Researcher: The target is a bacterial N-acetylmuramoyl-L-alanine amidase.

Target sequence: MKRAITLIAVHCTATVEGRPFTVESIRSMHKAQGWSDIGYHWLIGINGEVWAGRPEAVQGSHIKGHNRDSIGICYVGGIGRDGKAKDTRTPAQLAALKTLLEMKRAENPAAKIRGHRDMSPDADGDGKVEPHEWLKMCPCFDVVSWCKAQGIDPL

Starting minibinder sequence: QSEEERYREIVLPVMLQYVFAQREASEEYEGSEEERMERAVDVMERLLREEGIPGYSREDLRQMLRNFAQ

The predicted pose of the binder on its target:
Amino acid sequence: MKRAITLIAVHCTATVEGRPFTVESIRSMHKAQGWSDIGYHWLIGINGEVWAGRPEAVQGSHIKGHNRDSIGICYVGGIGRDGKAKDTRTPAQLAALKTLLEMKRAENPAAKIRGHRDMSPDADGDGKVEPHEWLKMCPCFDVVSWCKAQGIDPL
Amino acid sequence: QSEEERYREIVLPVMLQYVFAQREASEEYEGSEEERMERAVDVMERLLREEGIPGYSREDLRQMLRNFAQ
């Protein structure tokens, strides 16, 4: 049964630039912490790999209050070598994310495309990787602006 | 790269996902706060072991996680 999708949410793994996490390593991490499966539907590796995570037909676990009606797309990265939040997307990840979002837009013409932080407007923002601040930084770039620059309507 | 930087790189994602579970993701996440903390510590301990980094007890990891999560 298909889920009605009103949001395509973009995340990062909050991992340091250059570390080559895979969908299976993230799945293992989430399952060990109590998730039934990886919480994201798609993961983009540092070399532009596009891996399926949790099936899109299944509700994800990536954005509280919106999991029922969303697709979660995550890229590996988000932390600079200095330990601060950073847009660490590699050229391969930029290309893969663009292609994946174009596909998901075509499949879901009315869905909004947003960054994780765009859905948490009441959190503080200072650029540091602190527990209460991460919600303001993930995915560590402005998704709406970036989509527009790529010719993708974020709605 | 210092040992502290390597250590932080290894465990930081787990600590962030622990906060995620508390605040954003865990409509299906089960267990008491203590149980979730222990699972996060289990993951951190395993990752440090896989990377060959000794010298951090489970209590050290609990305290680090408490401090990170407030």

Modeller: All structures and binding outcomes here are computed, not measured.

Researcher: In the first trial, would E24L/F68W make the binder better?

Modeller: Probably not; predicted binding is worse, so the starting design remains the parent. Binder E24, in helix 1, rests against target L135, and binder F68, in helix 3, against target P131. The variant cannot be placed reliably, so neither the lost charge nor the larger ring can be singled out.

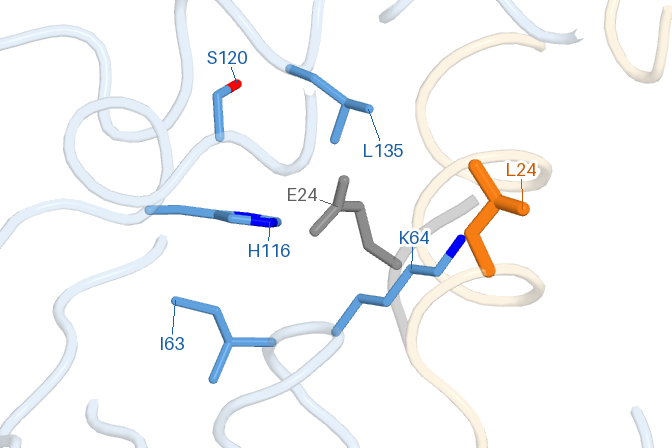
Binder E24L near target H116 and L135, with the old side chain gray, the new one orange and target residues blue. In every panel, a dashed line is a polar contact in that particular model; the text counts only contacts that most of the models share.

Researcher: Can you tell me whether Y18R/A69F improves affinity?

Modeller: No, predicted affinity drops. Binder Y18, in helix 1, only grazes target Q33, as binder A69, in helix 3, does target P131. Added charge or bulk may fit poorly there, but the variant's placement is uncertain, and such light contacts explain little.

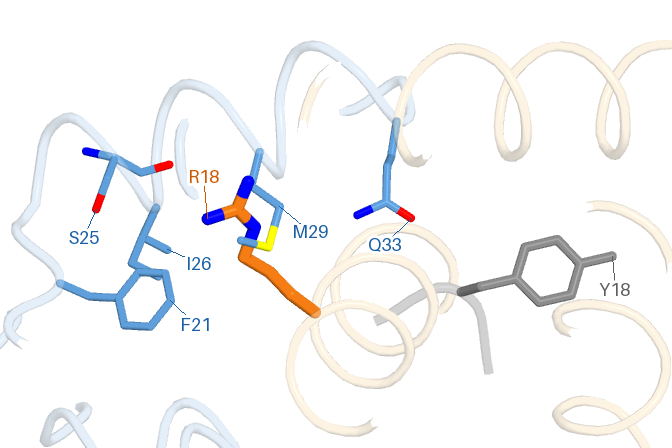
Binder Y18R, overlaid on the parent's pose, near target M29 and Q33.

Researcher: Does F20A/F68V give better affinity than the parent has?

Modeller: No, poorer affinity is predicted. Binder F20, in helix 1, nestles against target H116, W134 and L135. Alanine removes that ring, while valine removes the one beside target P131. Lost nonpolar contact is a plausible cause, though no dependable structure confirms it.

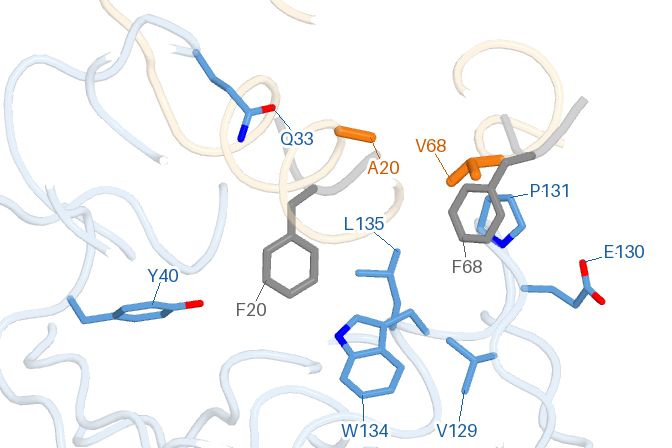
Binder F20A/F68V, overlaid on the parent's pose, near target P131, W134 and L135.

Researcher: Does the E28L/F68S variant bind more tightly than the parent?

Modeller: No, it is predicted to bind less tightly, with no clear placement. Binder loop residue E28 lies against target W35 and S61, hydrogen-bonds to S36 and forms a salt bridge with R54. Leucine's side chain cannot make those polar links, but losing the binder's F68 ring could also matter.

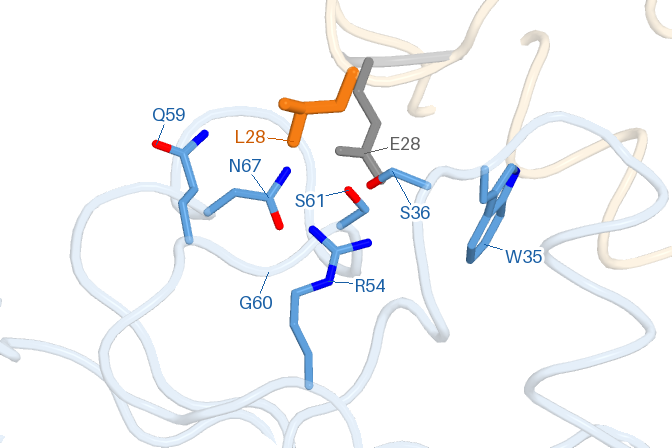
Binder E28L near target W35, S36, R54 and S61.

Researcher: If we make L16W/E27Q, do we lose affinity?

Modeller: No, predicted affinity is kept, but a tie leaves the parent in place. In helix 1, binder W16 retains leucine's contacts with target A14 and W134 but not V129. In the binder's loop, Q27 gives up glutamate's hydrogen bonds to target G65 and N67. Binder F20 gains contact with target Y40 and H62, perhaps compensating.

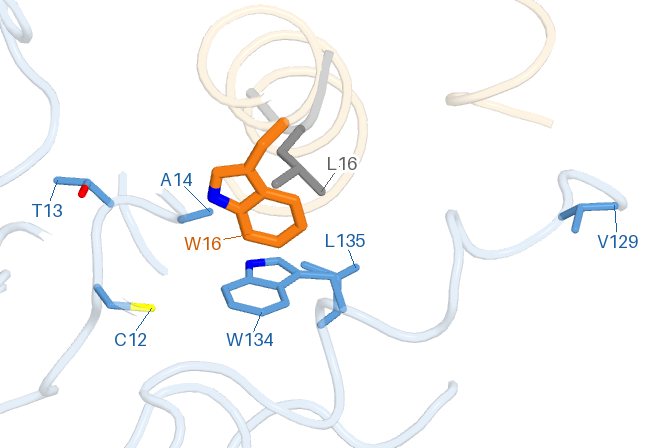
Binder L16W near target A14, V129 and W134.

Researcher: Is E9F/Y29H likely to strengthen binding?

Modeller: No, it is predicted to weaken it. Binder E9, in helix 1, touches target V16 and forms a salt bridge with R19, which phenylalanine cannot do. Binder loop residue Y29 lies against target Q33 and G34, hydrogen-bonding to the Q33 backbone. Without a trustworthy pose, either change could be responsible.

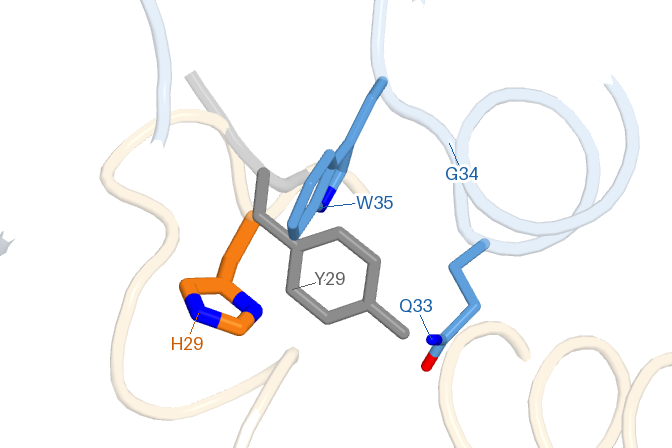
Binder Y29H near target Q33, G34 and W35.

Researcher: Would P13L/Q17M make the binder better?

Modeller: Probably not; predicted binding looks unchanged, although the binder shifts. In helix 1, L13 loses proline's contacts with target T15 and M29, and binder M17 trades a hydrogen bond to target H30 for contact with W134. New contacts with target I79, D82 and G83 may offset the losses.

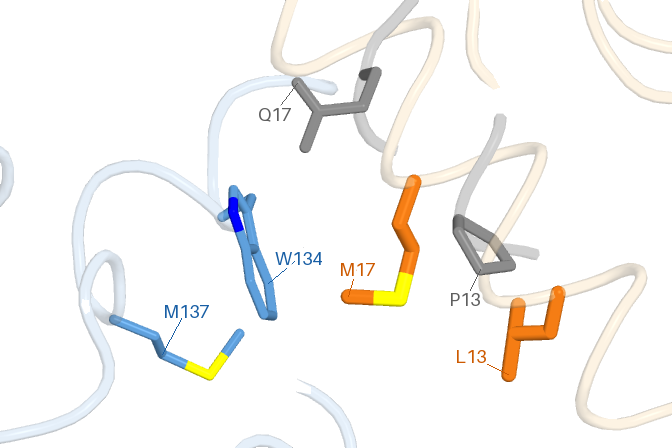
Binder P13L/Q17M near target W134 and M137, with the parent overlaid on the new pose.

Researcher: Tell me whether E28D/F68V improves affinity.

Modeller: No, computed affinity drops, and the pose is unresolved. Aspartate keeps the charge but may be too short for glutamate's links to target S36 and R54. Valine also offers less surface to target P131, so the cause stays open.

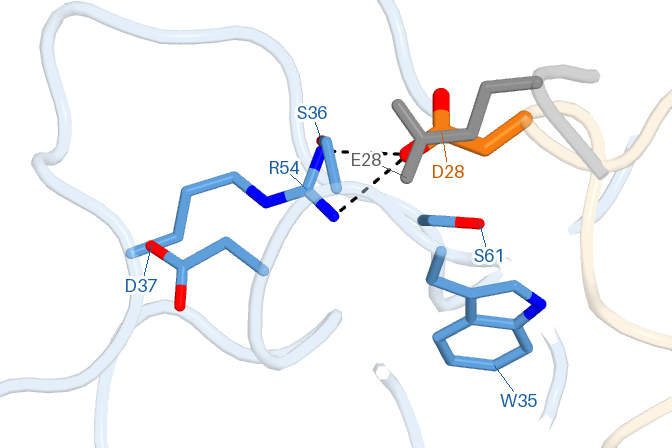
Binder E28D near target S36 and R54.

Researcher: Does F20Y/F68Q give better affinity than the parent has?

Modeller: No, predicted affinity is about equal. The binder moves, its Y20 meeting target H132 instead of H116, W134 and L135, while its Q68 only brushes target P131 and H132. Fresh contacts with target T13, I79 and D82 may compensate. In this pose, at least, the binder's F68 ring seems dispensable.

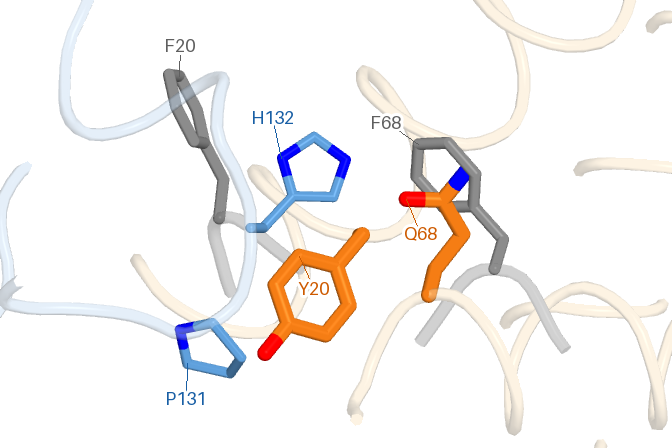
Binder F20Y/F68Q near target P131 and H132, with the parent overlaid on the new pose.

Researcher: Does A21I/E51D bind more tightly than the parent?

Modeller: No, just as tightly, by prediction. In helix 1, binder I21 keeps alanine's contact with target W35 and adds H30 and Q33. In helix 2, binder D51 preserves the salt bridge to target R19. Binder E28 loses its bridge to target R54, so gains and losses may cancel.

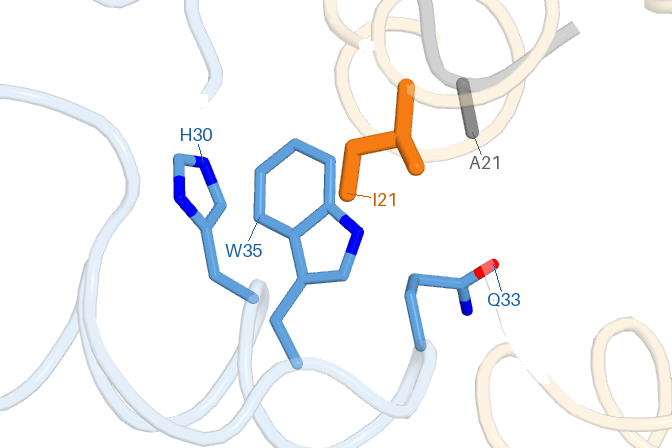
Binder A21I near target H30, Q33 and W35.

Researcher: If we make L12V/Q17M, do we lose affinity?

Modeller: No, modelled affinity holds. Binder L12, in helix 1, rests against target I79 and V129, whereas the shorter valine scarcely reaches V129. Binder M17 replaces the hydrogen bond to target H30 with packing against M29, H30 and Q33, possibly an even trade overall.

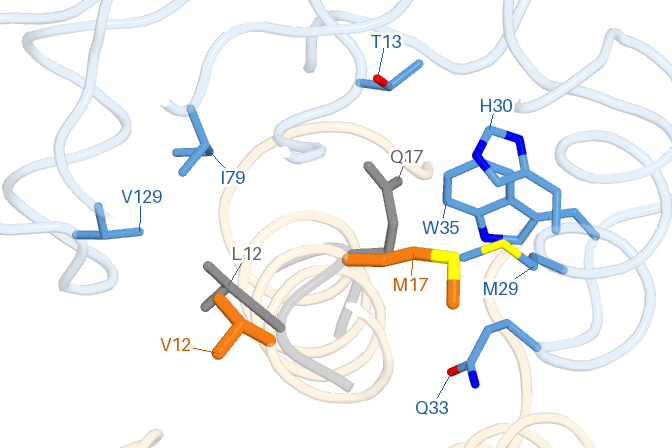
Binder L12V/Q17M near target M29, H30, Q33, I79 and V129.

Researcher: Is V14T/A69I likely to strengthen binding?

Modeller: No, weaker binding is expected. Binder V14, in helix 1, lightly touches target M29 and Q33, and threonine makes it more polar. Isoleucine adds bulk near target P131. The variant has no reliable placement, and these faint contacts do not explain the loss.

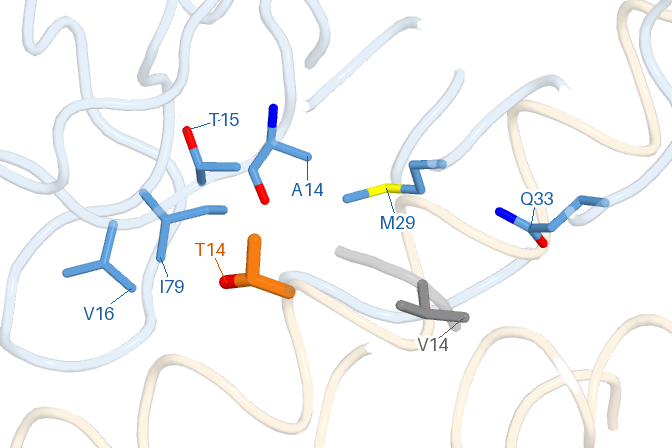
Binder V14T, overlaid on the parent's pose, near target M29 and Q33.

Researcher: Would F20N/F68I make the binder better?

Modeller: Probably not; the prediction is worse and the pose uncertain. Small, polar asparagine is unlikely to replace phenylalanine against target H116, W134 and L135. Alongside the alanine and tyrosine trials, this suggests binder position 20 prefers an aromatic ring, though each also changes position 68.

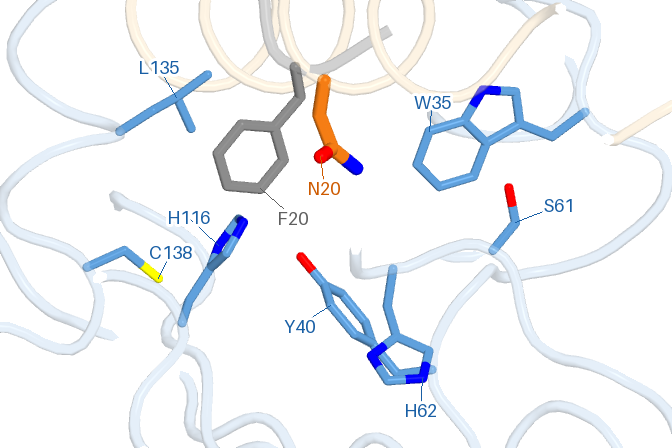
Binder F20N near target Y40, H62, H116 and L135.

Researcher: Can you tell me whether E24A/A69Y improves affinity?

Modeller: No, predicted affinity falls, with no settled pose. Alanine trims the side chain that meets target L135, and tyrosine adds a ring near target P131. Replacing binder E24 and enlarging binder A69 have each accompanied losses before, but neither is tested alone.

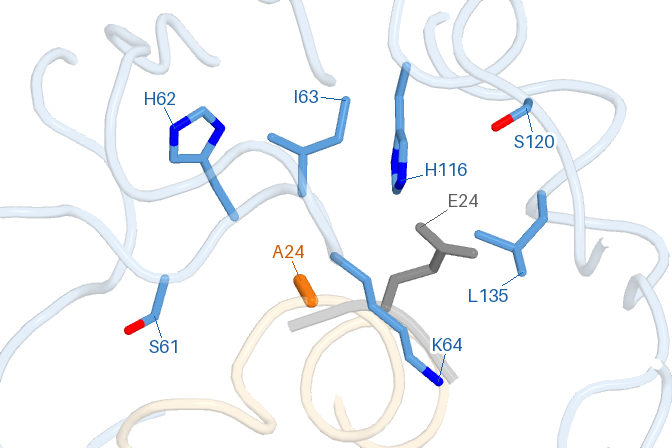
Binder E24A near target K64, H116 and L135.

Researcher: Does R23E/Y29V give better affinity than the parent has?

Modeller: Yes, far better predicted affinity, and this becomes the parent. Binder V29 loses tyrosine's hold on target Q33 and sits against G34 and W35. Binder Q17 switches its hydrogen bond from target H30 to Q33 and also meets W35. In helix 1, binder R23 skims target K64, P131 and H132, while E23 skims only K64. Reversing the charge may suit that lysine, and the compact valine may let the loop settle, but their contributions cannot be separated.

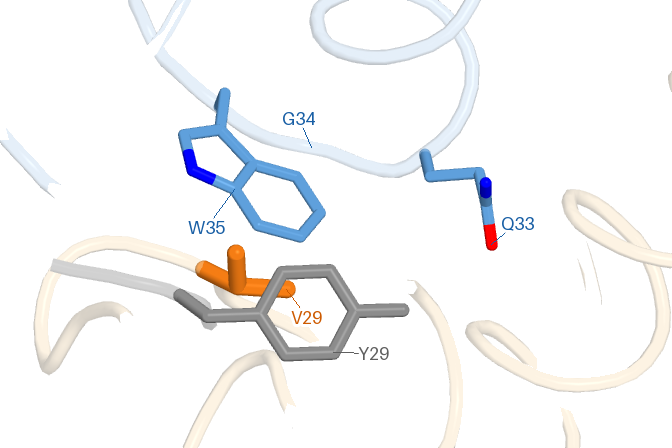
Binder Y29V near target Q33, G34 and W35.

Researcher: Does L16N/F68H bind more tightly than this parent?

Modeller: Yes, it is predicted to bind more tightly, and both changes carry forward. Where binder L16 simply leans on target W134, N16 touches and hydrogen-bonds to both W134 and the target's A14 backbone. A polar side chain probably works here because its amide finds partners. Binder H68 meets target H132 in place of E130 and P131 and may share the credit. Binder E9 also regains its salt bridge to target R19, though contacts with target I79 and V129 are lost.

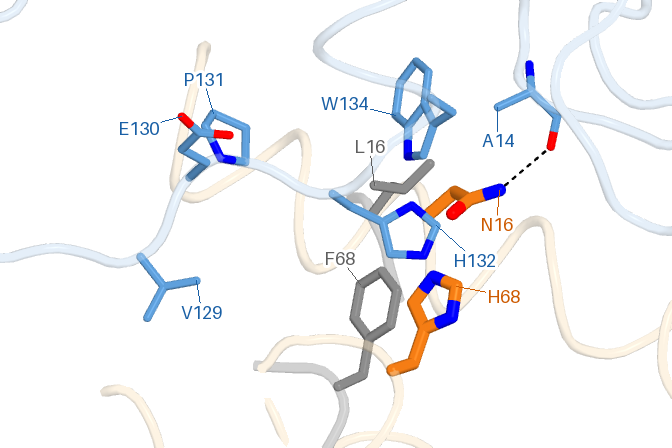
Binder L16N/F68H near target A14, H132 and W134.

Researcher: If we make P13G/A40S, do we lose affinity?

Modeller: No, we gain it in the prediction, making this the parent. Binder G13 largely surrenders proline's contacts with target T15 and F21, while binder V14 settles against target M29. In helix 2, binder S40 turns alanine's glancing contact with target Q33 into a hydrogen bond. That bond may help, as may relieving proline's distortion of helix 1; the trial isolates neither.

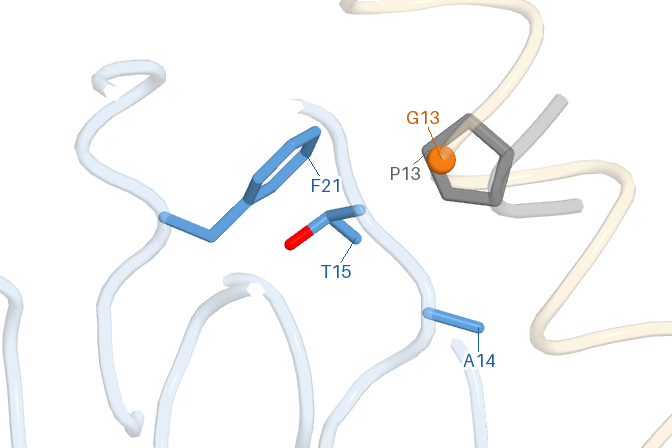
Binder P13G near target T15 and F21.

Researcher: Is Y18F/S26P likely to strengthen binding?

Modeller: No, it is predicted to be neutral, so the parent stays. Binder F18 meets target Q33 as tyrosine does, suggesting the hydroxyl adds little. In the binder's loop, P26 exchanges serine's faint contact with target N67 for packing against W35, without evident benefit.

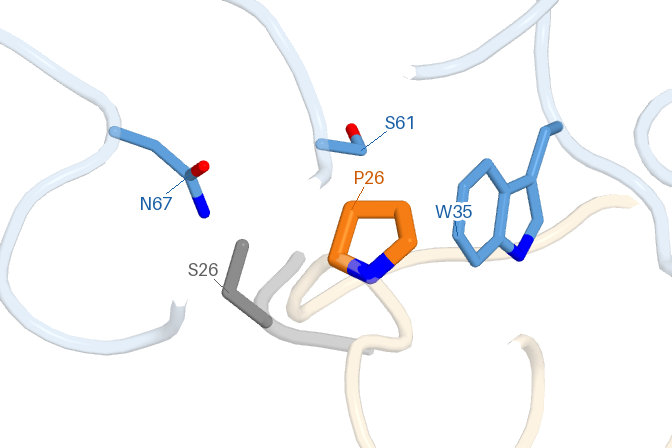
Binder S26P near target W35 and N67.

Researcher: Would E30Q/R36F make the binder better?

Modeller: Probably not; computed binding looks unchanged, and neither change is kept. Binder loop residue Q30 loses glutamate's backbone hydrogen bond to target G34. In helix 2, binder F36 lies against target Q33 just as arginine does. A new hydrogen bond from binder Q22 to target Q33 may balance the loss.

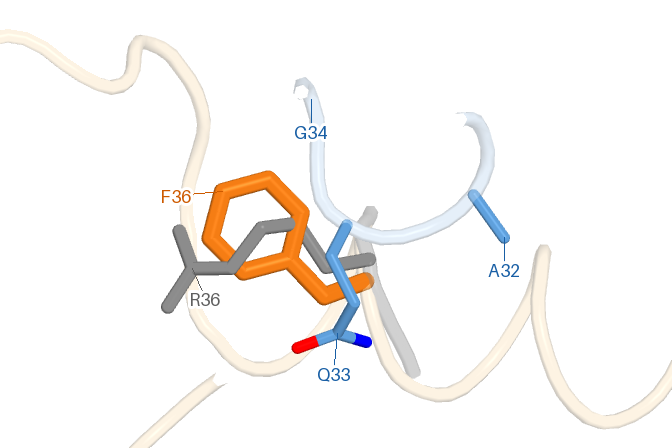
Binder R36F near target A32, Q33 and G34.

Researcher: Which design is best overall?

Modeller: The one carrying P13G/L16N/R23E/Y29V/A40S/F68H. It is predicted to bind far better than the start, with a confidently modelled interface.

Final sequence: QSEEERYREIVLGVMNQYVFAQEEASEEVEGSEEERMERSVDVMERLLREEGIPGYSREDLRQMLRNHAQ

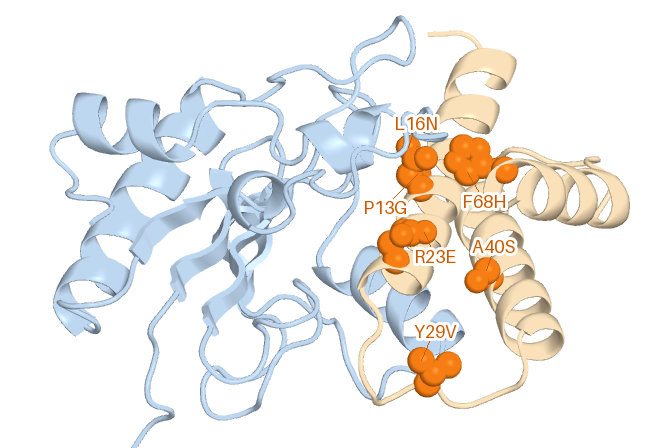
The final complex, with the target pale blue, the binder pale orange and side chains that differ from the start as orange spheres.

Researcher: What does this target want from a binder?

Modeller: The predictions favor an interface built around helix 1. An aromatic ring at binder position 20 sits among target W35, Y40, H62, H116 and W134. Polar side chains surround it: binder N16 hydrogen-bonds to target A14 and W134, binder Q17 to target T13, H30 and Y40, and binder E24 to target K64 and H116. Methionine appears tolerated at 17, at least in the starting design. Acidic side chains at binder positions 9 and 51 pair with target R19.

They also favor three pairs of binder residues, each supported only jointly: glutamate at 23 with a compact valine at 29, asparagine at 16 with histidine at 68, and glycine at 13 with a serine at 40 that bonds to target Q33.

They argue against small side chains at binder position 20, nonpolar replacements for E9 or E24, and bulk at 69, although these warnings also rest on paired changes. Extra nonpolar bulk at 16 or 21 brings no predicted gain in the pairs tried.